Side-chain replacements in a nanobody against a type IV Mrr restriction endonuclease protein

The target, a type IV restriction endonuclease Mrr domain-containing protein, possibly one domain of it: MEKGRNFRNTASFGKRQEYVVIAELLRRGFDVYQTLVDDQGIDCIIRQERGGELRYLDIQIKARSKECSSKDVGRFAAMNIIDPRPNYFFIFYSEQTNTYWVVPSEDLVKLAYRNKTGKKRVDTASISAMLEQMAQ

The starting nanobody: QVQLQESGGGLVQAGGSLRLSCAASGSTSRIVLMGWYRQAPGKEREFVAGILRSGSTLYADSVKGRFTISRDNDTVYLQMNSLKPEDTAVYYCAALARRSPSSRPFDRYWGQGTQVTVSS

Predicted starting complex, target first:
Amino acid sequence: MEKGRNFRNTASFGKRQEYVVIAELLRRGFDVYQTLVDDQGIDCIIRQERGGELRYLDIQIKARSKECSSKDVGRFAAMNIIDPRPNYFFIFYSEQTNTYWVVPSEDLVKLAYRNKTGKKRVDTASISAMLEQMAQ
Amino acid sequence: QVQLQESGGGLVQAGGSLRLSCAASGSTSRIVLMGWYRQAPGKEREFVAGILRSGSTLYADSVKGRFTISRDNDTVYLQMNSLKPEDTAVYYCAALARRSPSSRPFDRYWGQGTQVTVSS
């Protein structure tokens, strides 16, 4: 049997992994709503009850495939953090290890540095260092 | 507080090699990431290579297979082989360190920068 062809580009991989994470959220019983347009950095919204009131959590999903080497911890993309806020979270998913990390946007922005234009960026290495620290 | 001291930059012909060093001092036990960023004129500062406390290494795609990061205690090295003119930049050592129990979990520290120029 020939090796499987890659019919999809990297953008297709990202969408597939969003579905994997959303399915896991649903399996865990979360009330999940997917966005139609992803230009606001929100891949899904979780509705939950907290302290007797409804809350809506904005979620961005970042994932890496099982085809990545387990030693390639930096495969999570660098990102801009447009609007850190209490109800905005990132879910990082490693397909290789089936590992999920949930990181508040306000904590993630603490890893940021300013680029030449003054915009805050978090590079892949800083994300990887944070995730490694959280695994301990 | 963490201080970073870089060395090893310079002028080199395309195809050549150069080795950068960065020594960390101060509160180094809290460092979780050390690495290198670079900034060419007119471009954004970009990640080049890093090494985690665990020893795992990370590389930008543009340098994979040509650059190697390593660590000996609190000193990191960047071996740059098969250099190209597009590698010309100011290279900055950087560290990300876990803060003591305060409101901020990490602090980022930068070195002064060292110029690397690759002539064709």
């Amino acid at each position: 049997m020939e090796k499987g062809r890659n019919f999809r580009n990297t953008a297709s991989f990202g969408k597939r992994q969003e579905y994997v994470v959303i399915a896991e959220l649903l399996r865990r019983g979360f009330d999940v709503y997917q966005t139609l347009v992803d230009d606001q950095g929100i891949d899904c919204i979780i509705r939950q009850e907290r302290g007797g009131e409804l809350r809506y959590l904005d979620i961005q999903i970042k994932a890496r495939s099982k085809e990545c080497s387990s030693k390639d911890v930096g495969r999570f993309a660098a990102m801009n953090i447009i609007d850190p806020r209490p109800n905005y979270f990132f879910i990082f998913y490693s397909e290789q290890t089936n590992t999920y990390w949930v990181v508040p946007s306000e904590d993630l922005v603490k890893l940021a540095y300013r680029n030449k234009t003054g915009k805050k960026r978090v590079d892949t290495a800083s994300i990887s260092a944070m995730l490694e620290q959280m695994a301990q | 507080q963490v201080q970073l001291q870089e060395s090893g930059g310079g002028l080199v012909q395309a195809g050549g090699s150069l080795r950068l060093s960065c020594a960390a001092s101060g509160s180094t036990s809290r460092i979780v990431l050390m690495g290198w960023y670079r900034q060419a004129p007119g471009k954004e500062r970009e990640f080049v290579a890093g090494i985690l406390r665990s020893g795992s290494t990370l590389y930008a795609d543009s340098v994979k297979g040509r650059f190697t990061i390593s660590r000996d205690n609190d000193t990191v090295y960047l071996q740059m082989n098969s250099l190209k003119p597009e590698d010309t930049a100011v290279y900055y050592c950087a560290a990300l360190a876990r803060r003591s129990p305060s409101s901020r979990p990490f602090d980022r520290y930068w070195g002064q920068g060292t110029q690397v120029t690759v002539s064709s």

The site combined helical target residues, chiefly Leu111 and the stretch from Ala125 to Gln133, with Tyr113 and Asn115 on a strand and Asp123 in a loop. The nanobody's CDRs covered the helical part, while framework residues Tyr37, Glu44 and Trp110 lay along the strand. Numbering is sequential along each chain, not by an antibody scheme. All structures and outcomes here are computed predictions of binding, with no assay behind them.

1. Ser54Glu replaced a CDR2 serine that hydrogen-bonded to the target's Glu132. Predicted affinity was far lower than for the starting design, and no reliable binding pose emerged. The replacement probably exchanged a hydrogen-bond donor for a carboxylate facing another carboxylate.

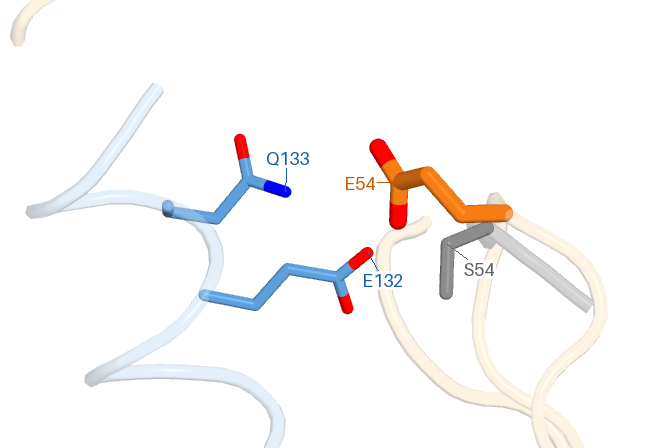
Ser54Glu near Glu132 and Gln133, with the old side chain gray, the new one orange and target residues blue. Dashes in these pictures mark polar contacts in a single prediction; the description keeps to bonds found in a majority of the models.

2. Leu96Tyr changed a CDR3 leucine that rested against the target's Leu111 and Ser126. This mutant underperformed badly in silico and could not be placed with confidence. A rigid aromatic ring may be a poor fit for the space the branched leucine filled.

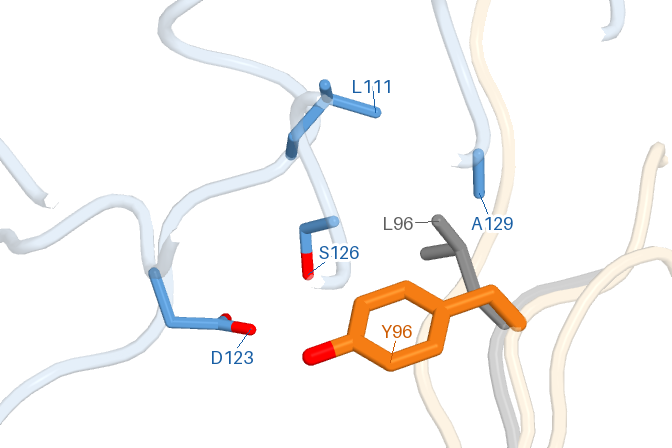
Leu96Tyr, laid onto the earlier design's pose, with target Leu111, Asp123, Ser126 and Ala129.

3. Val32Ser + Arg108Leu paired CDR1 and CDR3 replacements. Val32 touched the target's Gln133, while Arg108 formed a salt bridge with target Asp123, hydrogen-bonded to Ser126 and the Leu111 backbone, and lay against Tyr113. The pair was expected to hurt greatly, and the pose became uncertain. Leucine cannot reproduce arginine's polar contacts, making it the likelier cause, although the serine may have contributed.

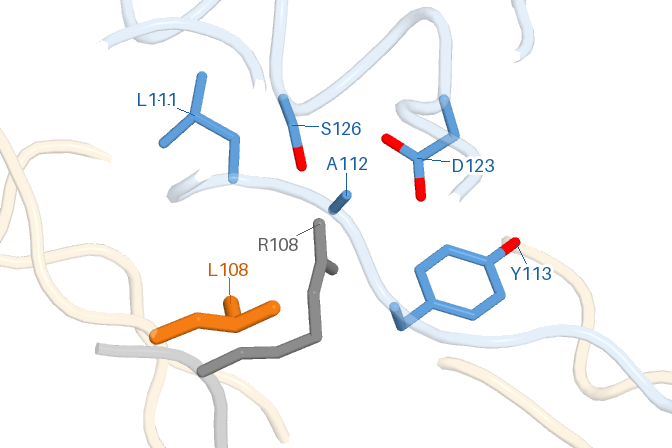
Arg108Leu among target Leu111, Tyr113, Asp123 and Ser126.

4. Leu33Asn replaced the CDR1 leucine covering the target's Ala125 and Ala129. Predicted affinity fell steeply, with no dependable model of the complex. Alanine methyl groups offer an amide no hydrogen-bond partner, so asparagine probably gave up nonpolar contact for little return.

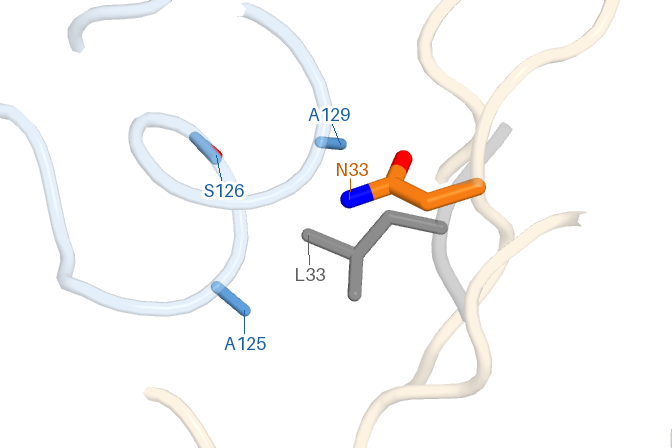
Leu33Asn facing target Ala125, Ser126 and Ala129.

5. Leu52Asn + Phe106Gln + Arg108Met altered CDR2 and CDR3. Leu52 had contacted the target's Ser128, Ala129 and Glu132, Phe106 its Leu111, and Arg108 the cluster around its Asp123. The mutant did far worse in silico, and its position on the target was unresolved. Losing either hydrophobic side chain, or the arginine's charge, could have been responsible.

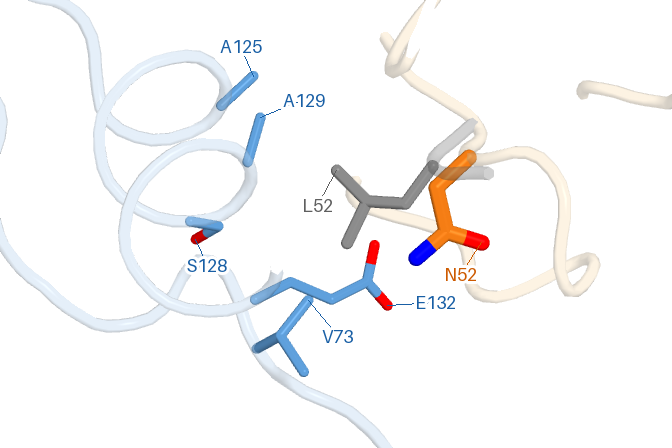
Leu52Asn, laid onto the earlier design's pose, with target Ala125, Ser128, Ala129 and Glu132.

6. Val32Leu + Leu33Ile + Ser56Phe changed the CDR1 residues touching the target's Gln133, Ala125 and Ala129, along with a CDR2 serine that had no consistent partner. Together they were expected to hurt severely, and no convincing pose was found. Both CDR1 positions stayed aliphatic, so shape may have mattered there, though the added phenylalanine could equally have been at fault.

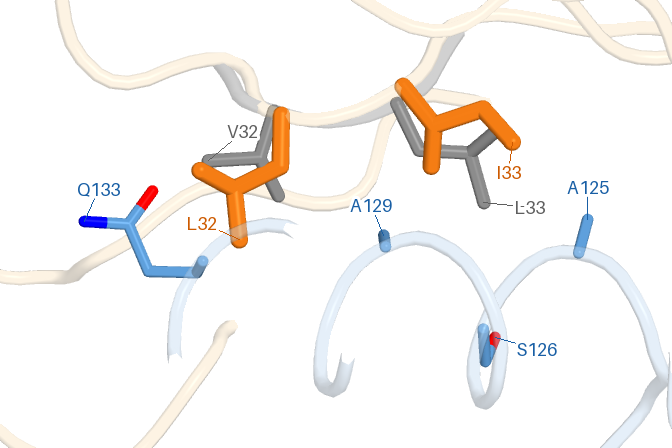
Leu33Ile and Val32Leu with target Ala125, Ser126, Ala129 and Gln133.

7. Leu33Ala + Arg98Tyr shortened the side chain over the target's Ala125 and Ala129 and replaced a CDR3 arginine that leaned on its Gln133. Predicted affinity was much lower, and the binding mode was in doubt. Alanine was probably too short to cover that patch, but its effect could not be separated from the tyrosine's.

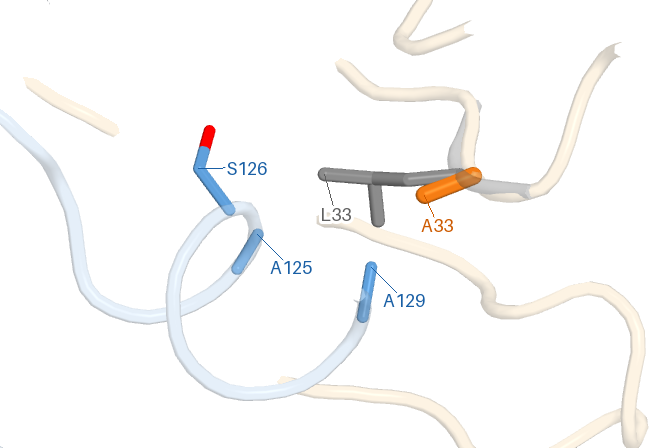
Leu33Ala opposite target Ala125, Ser126 and Ala129.

8. Pro105His + Phe106Tyr + Arg108Leu all fell in CDR3. Pro105 had only grazed the target's Lys110, Phe106 had met its Leu111, and Arg108 had paired with its Asp123. The mutant underperformed by a wide margin in silico, without a trustworthy pose. Loss of Arg108 was again a suspect, although removing the proline could also have loosened the loop.

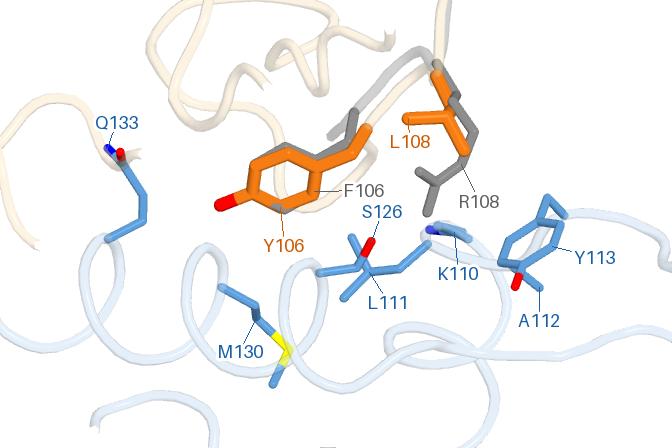
Phe106Tyr and Arg108Leu, laid onto the earlier design's pose, with target Lys110, Leu111, Tyr113 and Met130.

9. Leu33Tyr + Leu52Arg replaced the leucines lying over the target's Ala125 and Ala129 and along its Ser128, Ala129 and Glu132. Predicted affinity was higher, and this became the best design so far. Tyr33 still covered the alanines. Arg52 kept the leucine's contacts, added salt bridges to target Asp72 and Glu132, and hydrogen-bonded to Ser128. Elsewhere, the binder's Tyr37 gained a hydrogen bond to target Ser126, and its Arg99 settled against the like-charged target Lys110. Arginine plausibly suited this spot because its aliphatic stem packs while its tip reaches the acids, but neither replacement was tried alone.

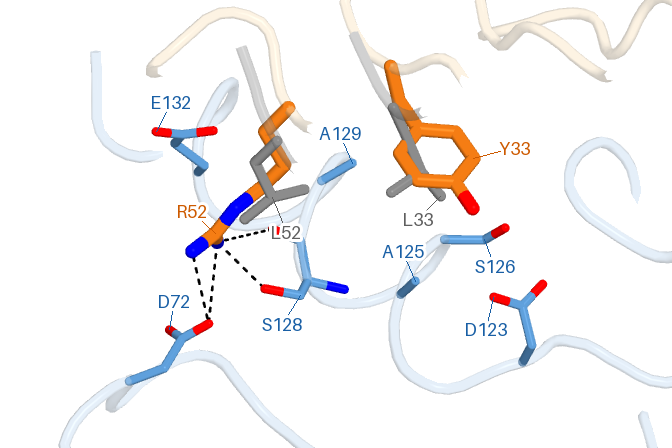
Leu52Arg and Leu33Tyr with target Asp72, Ala125, Ser128, Ala129 and Glu132.

10. Tyr33Met + Arg99Pro, made on that new design, replaced the ring over the target's alanines and the arginine beside its Lys110. The combination was expected to hurt considerably, and the complex no longer modelled reliably. Any relief of charge repulsion was apparently outweighed, perhaps because flexible methionine covered the patch poorly or proline distorted CDR3.

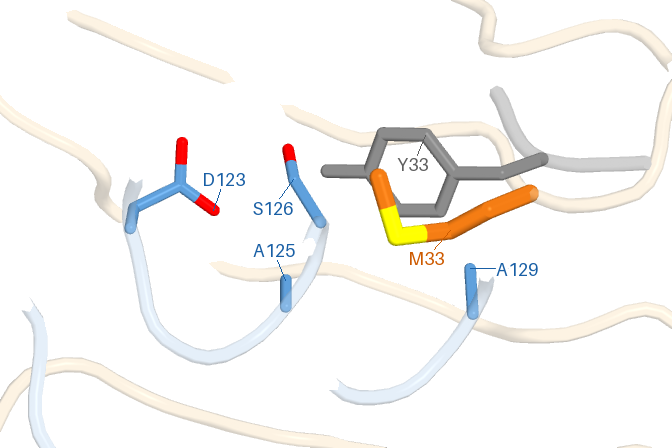
Tyr33Met near target Asp123, Ala125, Ser126 and Ala129.

11. Leu58Trp + Arg98Asn changed a CDR2 leucine that by now touched the target's Arg75, Thr124 and Ala125, and an arginine then hydrogen-bonded to its Gln133. The mutant fell far short of the best design so far in silico. Trp58 kept those contacts and also reached target Asp72 and Ser128, but Asn98 scarcely met Gln133, and the binder's Arg99 stopped packing against target Lys110. The weakened CDR3 contacts may have been costly, or the indole may have crowded the acid paired with the binder's Arg52.

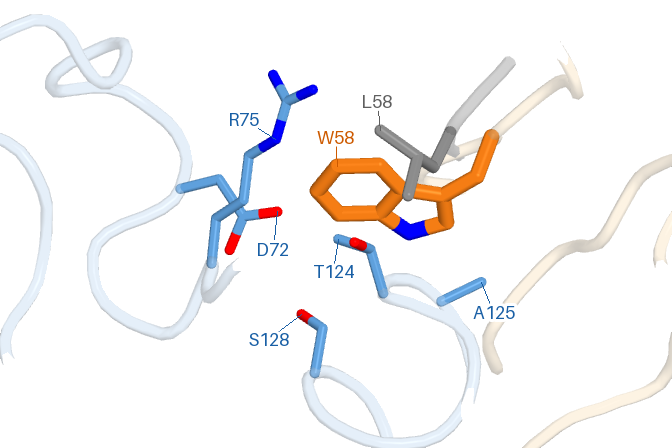
Leu58Trp with target Asp72, Arg75, Thr124, Ala125 and Ser128.

12. Asp107Glu lengthened a CDR3 aspartate that only brushed the target's Lys110. It was expected to help and was carried forward. Glu107 formed a salt bridge with that lysine, presumably because the extra methylene brought the carboxylate within reach. The gain came even though the binder's Arg98 lost its hydrogen bond to target Gln133 and Arg99 no longer rested on target Lys110.

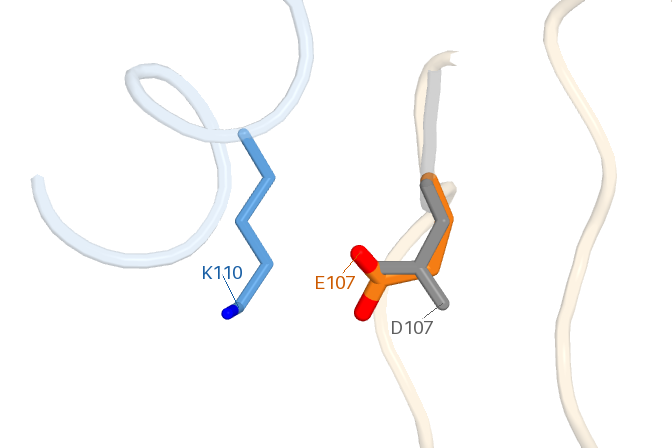
Asp107Glu beside target Lys110.

13. Val32Ala + Leu58Pro + Phe106Leu made each side chain smaller. Val32 had touched the target's Gln133, Leu58 its Arg75, Thr124 and Ala125, and Phe106, at this stage, its Met130 and Gln133. The mutant outperformed the best design so far in silico and took its place. Ala32 and Pro58 had little contact with the target, while Leu106 kept the phenylalanine's partners. The binder's Glu44 gained a hydrogen bond to the target's Lys116 backbone, and Arg98 and Glu107 packed against target Gln133 and Lys110 respectively, although Phe47 lost contact with target Asp123. Less bulk may have let the nanobody seat better, but the contacts did not single out a cause.

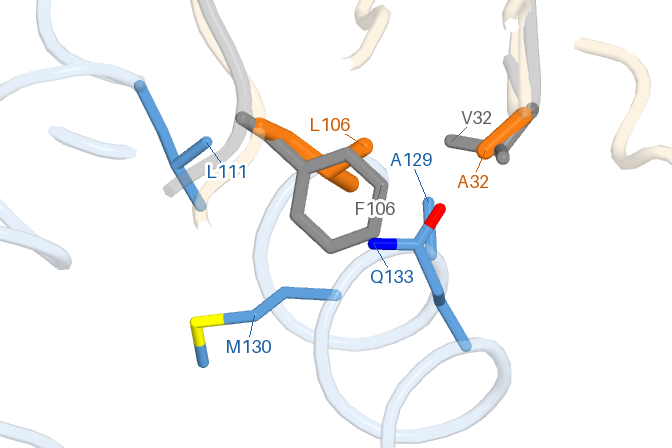
Phe106Leu and Val32Ala with target Leu111, Ala129, Met130 and Gln133.

14. Arg108Phe replaced the arginine that engaged the target's Asp123, Ser126, Tyr113 and the backbone of Lys110 and Leu111. Predicted affinity dropped sharply. Phe108 still packed against target Leu111, Tyr113 and Ser126, but the salt bridge and hydrogen bonds were gone, as were the bonds from the binder's Tyr37 to target Ser126 and Glu44 to target Lys116. This lone replacement suggested that packing could not substitute for the polar network, consistent with the earlier leucine and methionine mutants.

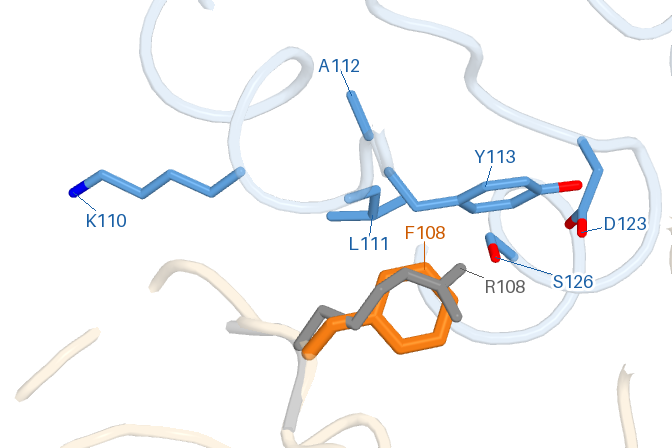
Arg108Phe among target Lys110, Leu111, Tyr113, Asp123 and Ser126.

15. Ser54Ile + Leu96Met replaced the serine hydrogen-bonded to the target's Glu132 and the leucine against its Leu111 and Ser126. In silico, the mutant underperformed heavily. Ile54 touched Glu132 without bonding to it, and Met96 kept the leucine's contacts while also reaching target Ala129. The binder's Phe47 regained target Asp123, but Glu44 lost its bond to target Lys116, Arg98 left target Gln133, and Arg108 no longer lay on target Tyr113. As with glutamate, position 54 had probably lost a useful donor, though methionine may also have disturbed CDR3.

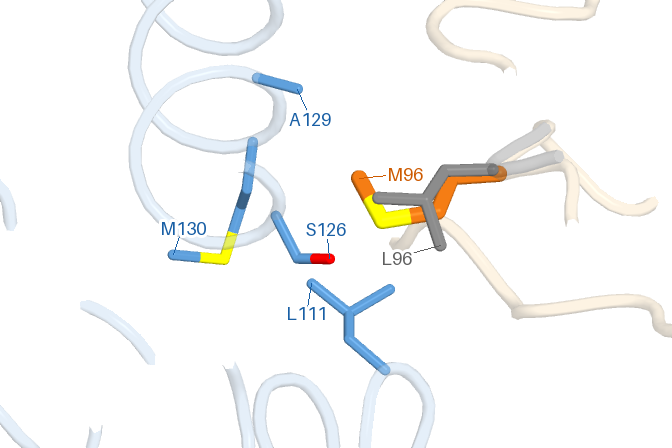
Leu96Met with target Leu111, Ser126, Ala129 and Met130.

The best design overall was mutant 13, carrying Val32Ala + Leu33Tyr + Leu52Arg + Leu58Pro + Phe106Leu + Asp107Glu. Its predicted affinity was far higher than the starting nanobody's, and its interface was modelled with confidence.

Its sequence: QVQLQESGGGLVQAGGSLRLSCAASGSTSRIAYMGWYRQAPGKEREFVAGIRRSGSTPYADSVKGRFTISRDNDTVYLQMNSLKPEDTAVYYCAALARRSPSSRPLERYWGQGTQVTVSS

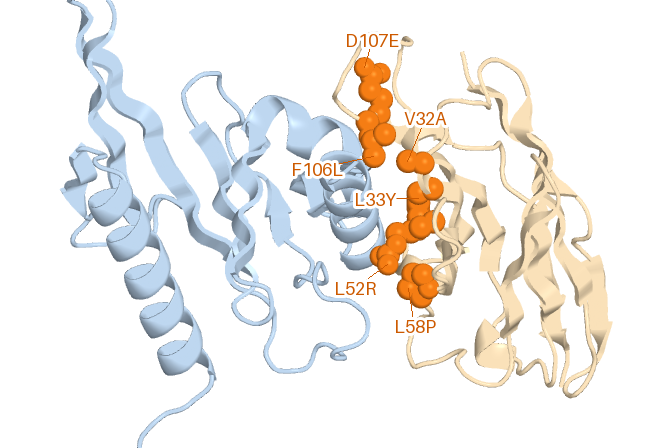
The final complex, with the target pale blue, the binder pale orange and side chains that differ from the start as orange spheres.

The predictions favored a binder that answered the target's charges around a closely fitted nonpolar patch. Single replacements supported arginine at binder position 108 for target Asp123, glutamate at 107 for target Lys110, a small hydrogen-bond donor at 54 for target Glu132, and leucine at 96 against target Leu111. Tyrosine at 33 over the target's alanines and arginine at 52 toward its Asp72 and Glu132 were favored as a pair. Smaller residues at 32, 58 and 106 were favored only as a group, with Leu106 still meeting target Met130. Framework Tyr37, Glu44, Arg45 and Trp110 lined the target's strand, though none was varied.

The models argued against a nonpolar residue at binder position 108, an acid at 54, tyrosine at 96 and a small polar residue at 33. Reaching more target residues was no guarantee either, since the mutants carrying Trp58 and Met96 did so and still had much lower predicted affinity.